Student: The target is the ribonuclease VapC from Actinomycetes: MTYLLDTNVISELRKSSRVANPSVRAWVAARRPSELYLSVITVMEIEIGIGRVERRDSVQGKRLRSWLEDEVLDVFAGRILDLDLASARRAAQSHVPDPRPERDTMIAATASEHGMTVVTRNTKDFSQLGVPTIDPWTS

The starting binder is a nanobody of 114 residues: QVQLVESGGGLVQVGGSLRLSCVVSGSDFSKSWIGWYRQAPGKRREMVADIVLGTITIYAGSVKGRFTISRDNAKKTSYLQMNNVKPEDTGVYYCRLLGDGEYWGQGTQVTVSS

How does it sit on the target?

Tutor: All the structures and binding effects here are computed, not measured. Numbering is sequential along each chain, not by an antibody scheme, and residues are the binder's unless called the target's. CDR2 lies across target helices, touching the target's L13, R25, V28, A29, E71 and F76. W33 in CDR1 rests on target P33, L36 and V75 and hydrogen-bonds to the backbone of target R31. L98 in CDR3 meets target R32.

Student: The first step makes two CDR2 replacements, L53->E and G54->P. L53 lies against target L13, V28 and F76, and G54 grazes target V75. What happens to binding?

Tutor: It is predicted to go down, with no reliable pose. A charge may not suit that nonpolar patch, or proline may distort the loop.

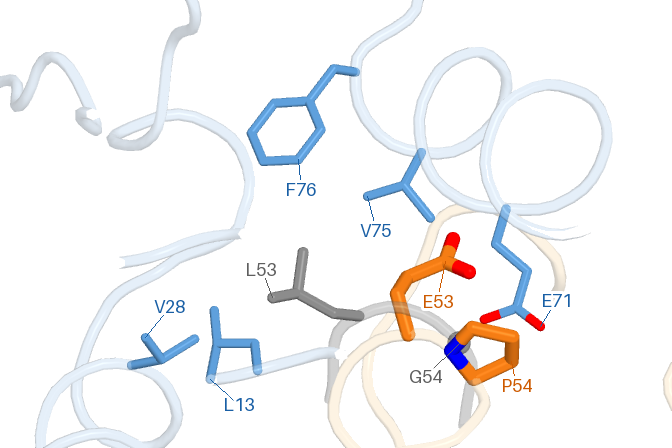
L53->E and G54->P overlaid on the earlier pose, with old side chains gray, new ones orange, and target L13, V28, V75 and F76 blue. Here and below, any dashes link polar atoms that lie close in one sampled model; the discussion ignores those that don't recur across predictions.

Student: V52 in CDR2 touches target A29. Does V52->I tighten or loosen the modelled complex?

Tutor: It tightens it greatly and becomes the running best. I52 reaches target V28 as well as A29, while L53 gives up that V28 contact. The extra carbon probably fills nonpolar space against the helix.

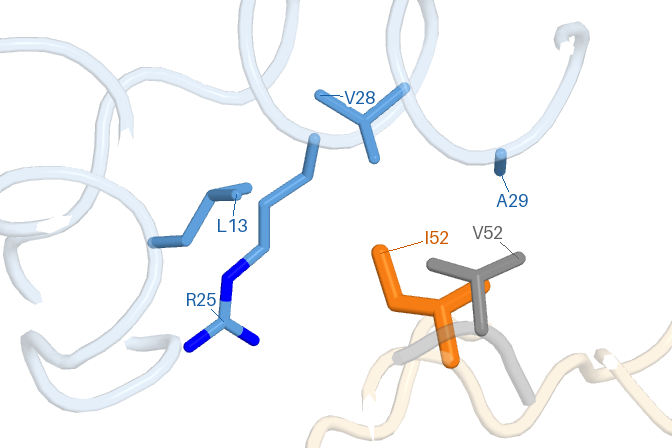
V52->I beside target L13, R25, V28 and A29.

Student: In CDR3, L98 rests on target R32, and G99 skims target R32, P33 and S34. How do L98->D and G99->N affect recognition?

Tutor: Predicted recognition suffers badly, and the binder has no dependable placement. Losing leucine's packing may matter, but the two effects cannot be separated.

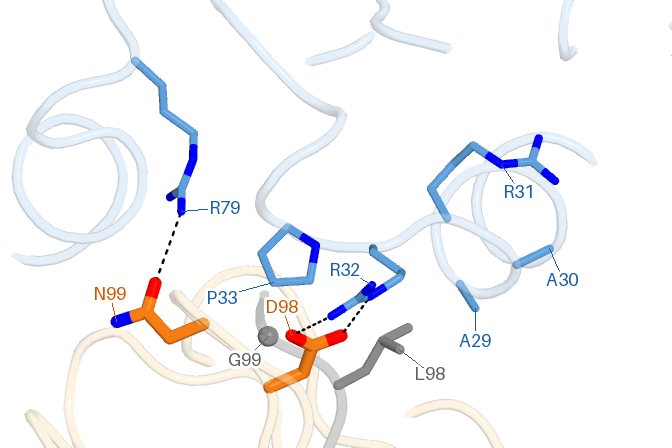
L98->D and G99->N with target R31, R32, P33 and R79.

Student: I58 in CDR2 leans on target R25. Does I58->V disrupt association?

Tutor: Yes, modelled association weakens. Valine still touches target R25, so the contacts don't explain the loss.

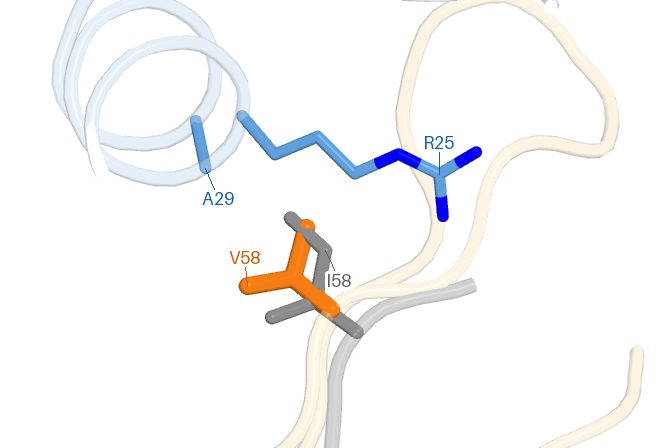
I58->V beside target R25 and A29.

Student: S32 in CDR1 brushes target P33, and I52 covers target V28 and A29. How would you classify S32->D with I52->D?

Tutor: Strongly affinity-reducing in the prediction, without a trustworthy pose. Burying a carboxylate at position 52 is plausibly costly, though D32 may contribute.

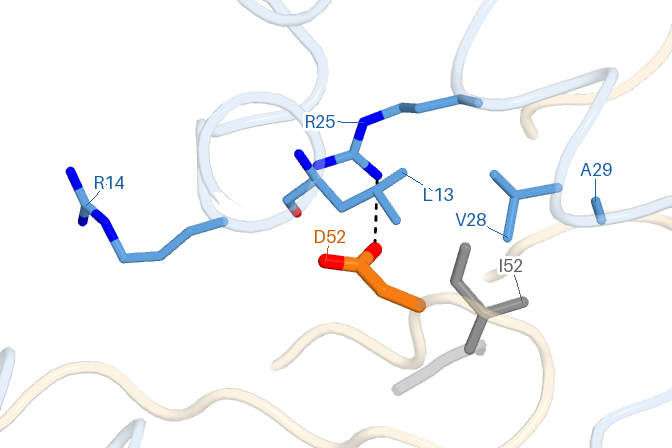
I52->D with target L13, R25, V28 and A29.

Student: S30 in CDR1 hydrogen-bonds to target D74. What happens to binding with S30->K?

Tutor: It is expected to stay put, so S30 remains. Lysine lies against target D74 and forms a salt bridge, perhaps merely trading one polar interaction for another of similar worth.

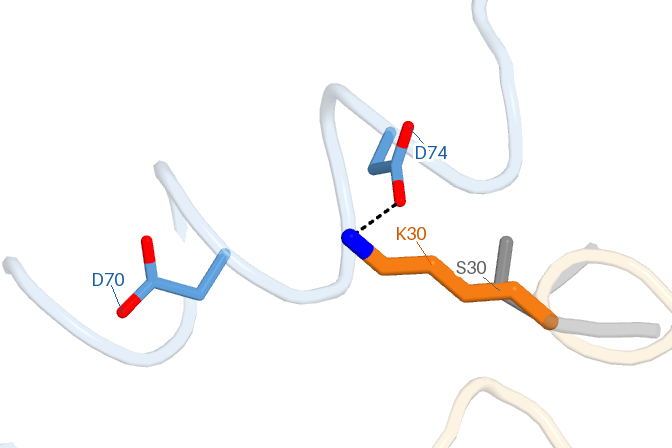
S30->K near target D70 and D74.

Student: I52 touches target V28 and A29, and I58 touches target R25. Do I52->V and I58->M tighten or loosen the complex?

Tutor: They loosen the modelled complex considerably. M58 reaches target R25 and A29, but V52 cedes target V28 to L53, and W33 loses target A29. Undoing the earlier gain at 52 is a likely cause, with methionine's share unknown.

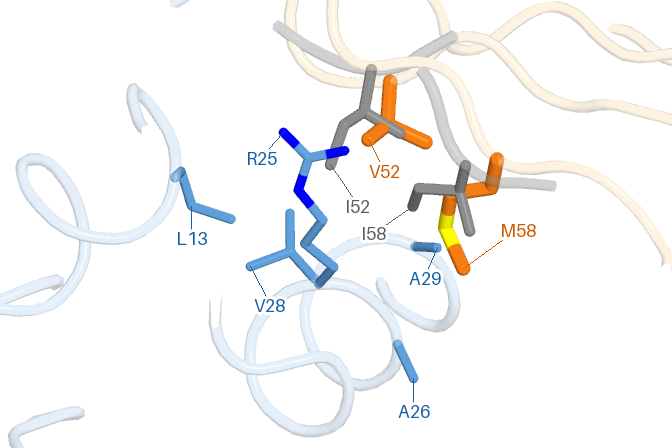
I52->V and I58->M beside target R25, V28 and A29.

Student: G99 only skims target R32, P33 and S34. Can you help me understand how G99->D alone affects recognition?

Tutor: Computed recognition suffers. Aspartate hardly engages those residues either, although D100 gains a hydrogen bond to target S34. The new charge may lose water without finding a partner.

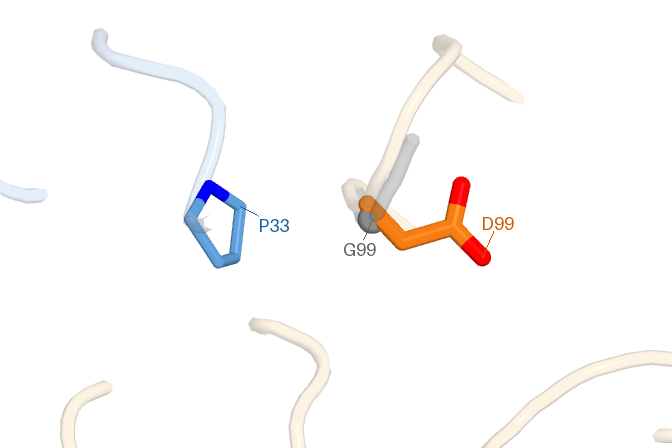
G99->D near target P33.

Student: L53 now contacts target L13, V75 and F76, and I58 contacts target R25. Do L53->F and I58->D disrupt association?

Tutor: No, predicted association improves, and both join I52 in the running best. F53 keeps those contacts and adds target E71. D58 still touches target R25, which loses its hydrogen bond to T57's backbone but gains packing from I52, plus a salt bridge and backbone hydrogen bond with D50. The larger ring, the rearrangement around the arginine, or both could be responsible.

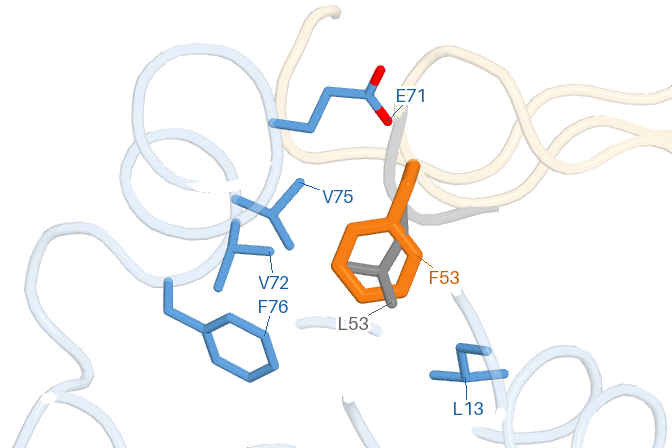
L53->F among target L13, E71, V72, V75 and F76.

Student: I51 in CDR2 makes only glancing contact with target R25. Is I51->P affinity-enhancing, affinity-reducing or neutral?

Tutor: Sharply affinity-reducing, by prediction, and no convincing pose emerges. Proline removes a backbone hydrogen-bond donor and restricts the chain, which may misplace D50 and I52.

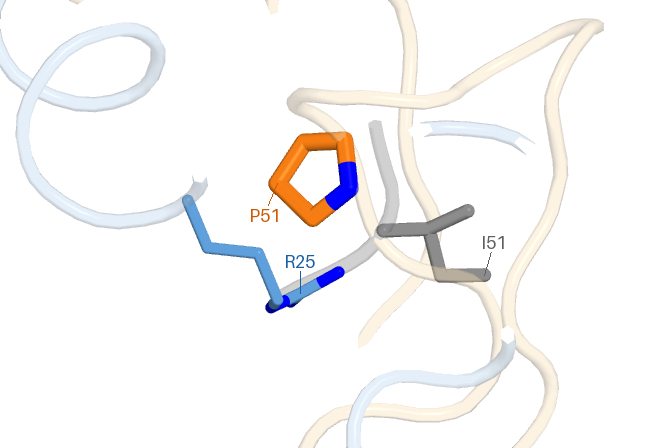
I51->P with target R25.

Student: D50 holds target R25 through a salt bridge and a backbone hydrogen bond. What happens to binding with D50->T?

Tutor: Predicted binding falls steeply. Threonine makes no lasting target contact. I52's packing and I56's backbone bond with target R25 also go, though T57's returns. The charge pair probably holds the arginine where neighbouring residues can use it.

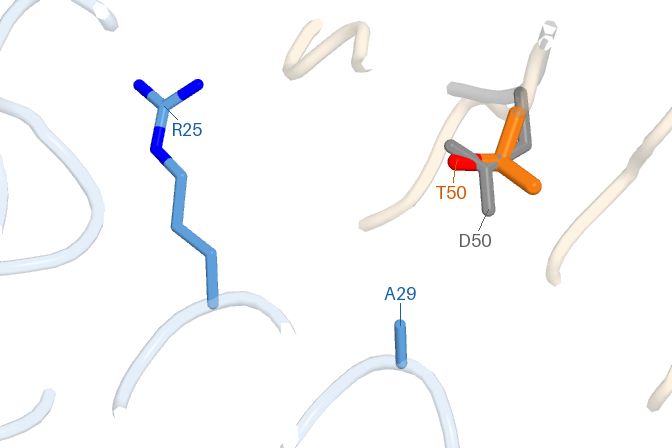
D50->T near target R25 and A29.

Student: In the running best, G99's backbone hydrogen-bonds to target S34. Does G99->F tighten or loosen the modelled complex?

Tutor: It tightens it, and F99 is carried forward. It lies against target P33 and S34, and its hydrogen bonding to that serine now includes a backbone-to-backbone link. K31 loses contact with target D74, and I56 its packing with target R25. The ring likely covers surface that glycine and aspartate leave unused.

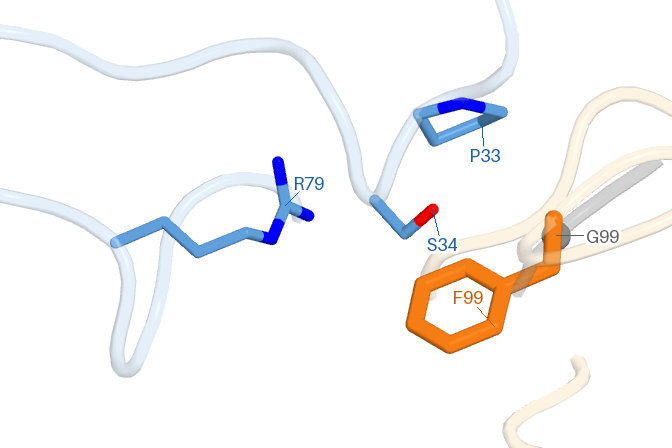
G99->F beside target P33, S34 and R79.

Student: D50 pairs with target R25, and D58 rests against it. What do D50->E and D58->Y do to recognition?

Tutor: Recognition suffers in the model. Y58 touches target R25 and A29 and hydrogen-bonds to the backbone of target R25 and A26, but E50 has no stable contact. Perhaps tyrosine's gains cannot repay the lost salt bridge, which either replacement might have upset.

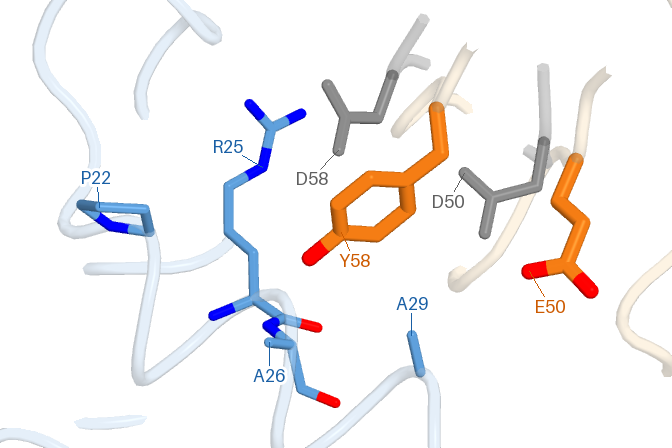
D50->E and D58->Y near target P22, R25, A26 and A29.

Student: G54's backbone hydrogen-bonds to target E71. Does G54->E disrupt association?

Tutor: No, computed association is about the same, and G54 stays. Glutamate keeps that bond and adds packing against target E71, a gain possibly offset by their like charges.

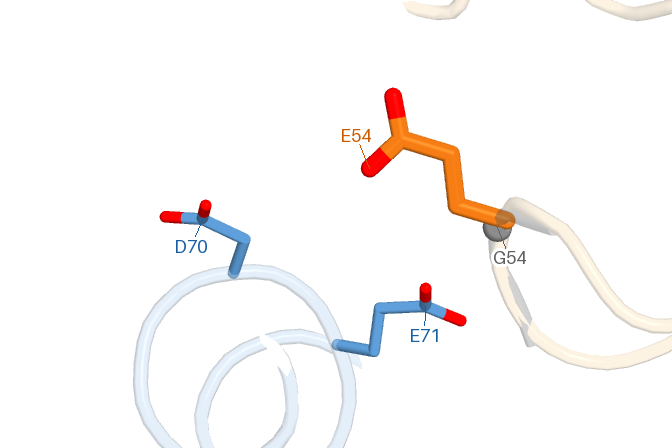
G54->E beside target D70 and E71.

Student: How would you classify I51->L, given that I51 only brushes target R25?

Tutor: As affinity-reducing in the model. Leucine has no persistent target contact, and target R25 loses D50's salt bridge, I52's packing and I56's backbone bond. As with proline, this suggests that I51 positions its neighbours.

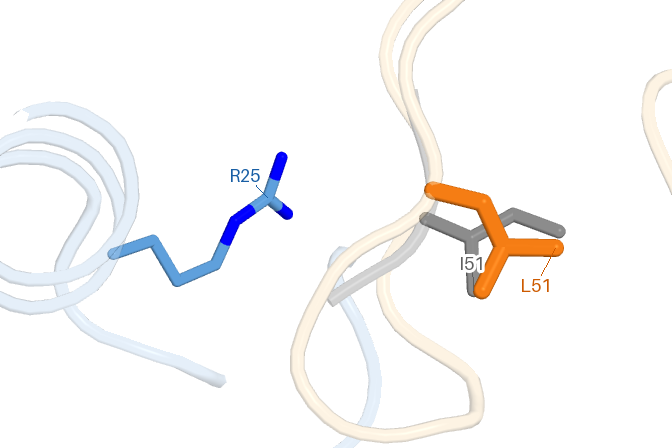
I51->L with target R25.

Student: D58 lies against target R25. What happens to binding with D58->V?

Tutor: It is predicted to drop a long way. Valine makes no sustained contact, and target R25 again loses D50's salt bridge and I56's backbone bond. Aspartate's negative charge may help keep the arginine in place.

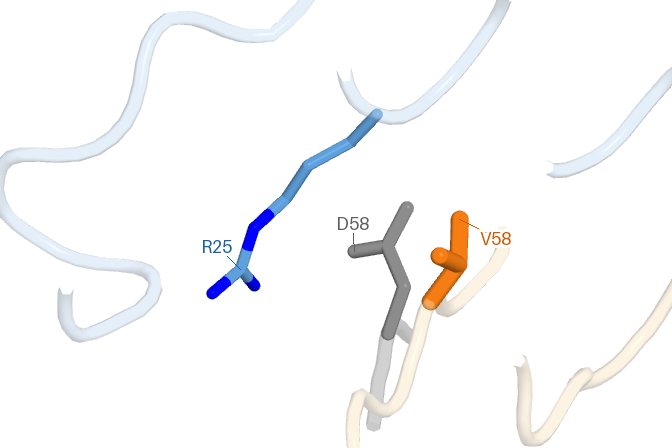
D58->V with target R25.

Student: F53 contacts target L13, E71, V75 and F76, and L98 contacts target R32. Do F53->Y and L98->M tighten or loosen the complex?

Tutor: They loosen the computed complex markedly. M98 adds target P33, but Y53 loses target E71, and W33 trades target V75 for target L36. The hydroxyl may fit poorly in this largely nonpolar patch, though methionine could also be responsible.

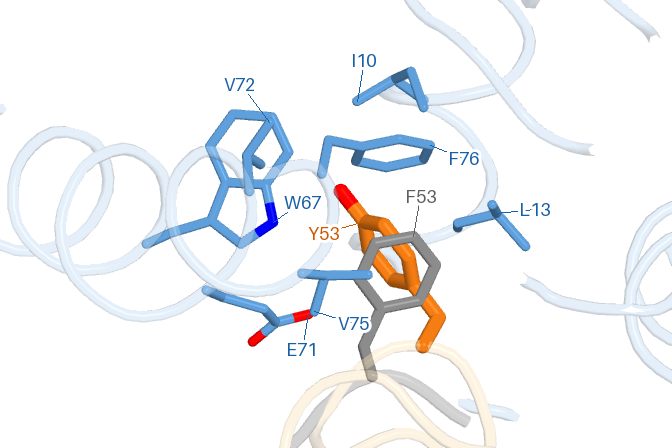
F53->Y among target L13, E71, V75 and F76.

Student: T55 in CDR2 touches target E71 and hydrogen-bonds to it through side chain and backbone. In CDR3, D100's backbone bonds to target R32. How do T55->V and D100->L affect recognition?

Tutor: Predicted recognition suffers severely, leaving the pose uncertain. Valine lacks threonine's hydrogen-bonding hydroxyl, and leucine removes a negative charge near an arginine. Either could matter.

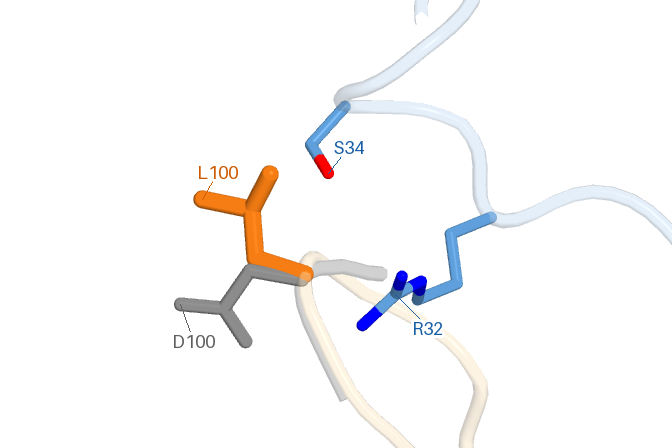
D100->L overlaid on the earlier pose, with target R32 and S34.

Student: Which design comes out best overall?

Tutor: The one carrying V52->I, L53->F, I58->D and G99->F. It is predicted to bind far better than the start, with a confidently modelled interface. Its sequence is: QVQLVESGGGLVQVGGSLRLSCVVSGSDFSKSWIGWYRQAPGKRREMVADIIFGTITDYAGSVKGRFTISRDNAKKTSYLQMNNVKPEDTGVYYCRLLFDGEYWGQGTQVTVSS

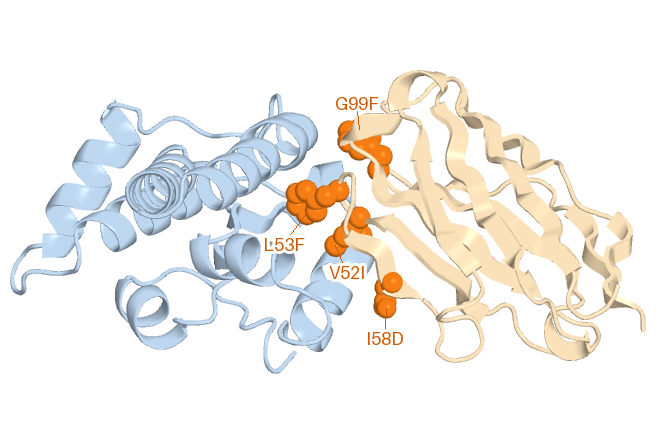
The whole final complex, with the target pale blue, the binder pale orange, and side chains that differ from the start as orange spheres.

Student: What does this target want from a binder?

Tutor: The predictions favor well-fitted nonpolar side chains: isoleucine at 52 against target V28 and A29, and phenylalanine at 99 over target P33 and S34. F53 covers target L13, V75 and F76, although its benefit is never separated from that of D58. Around target R25, they favor aspartates at 50 and 58, with I51 apparently supporting the arrangement.

W33, T55, I56, L98 and D100 also carry the interface, but none is replaced alone, so their individual needs are less certain. Extra contacts from lysine at 30 or glutamate at 54 bring no clear predicted gain.

The predictions argue against proline or leucine at 51, threonine at 50, valine at 58 and aspartate at 99. Paired replacements also suggest avoiding acidic side chains at the packing positions 52, 53 and 98, and keeping the salt bridge to target R25 even when an alternative offers new contacts nearby.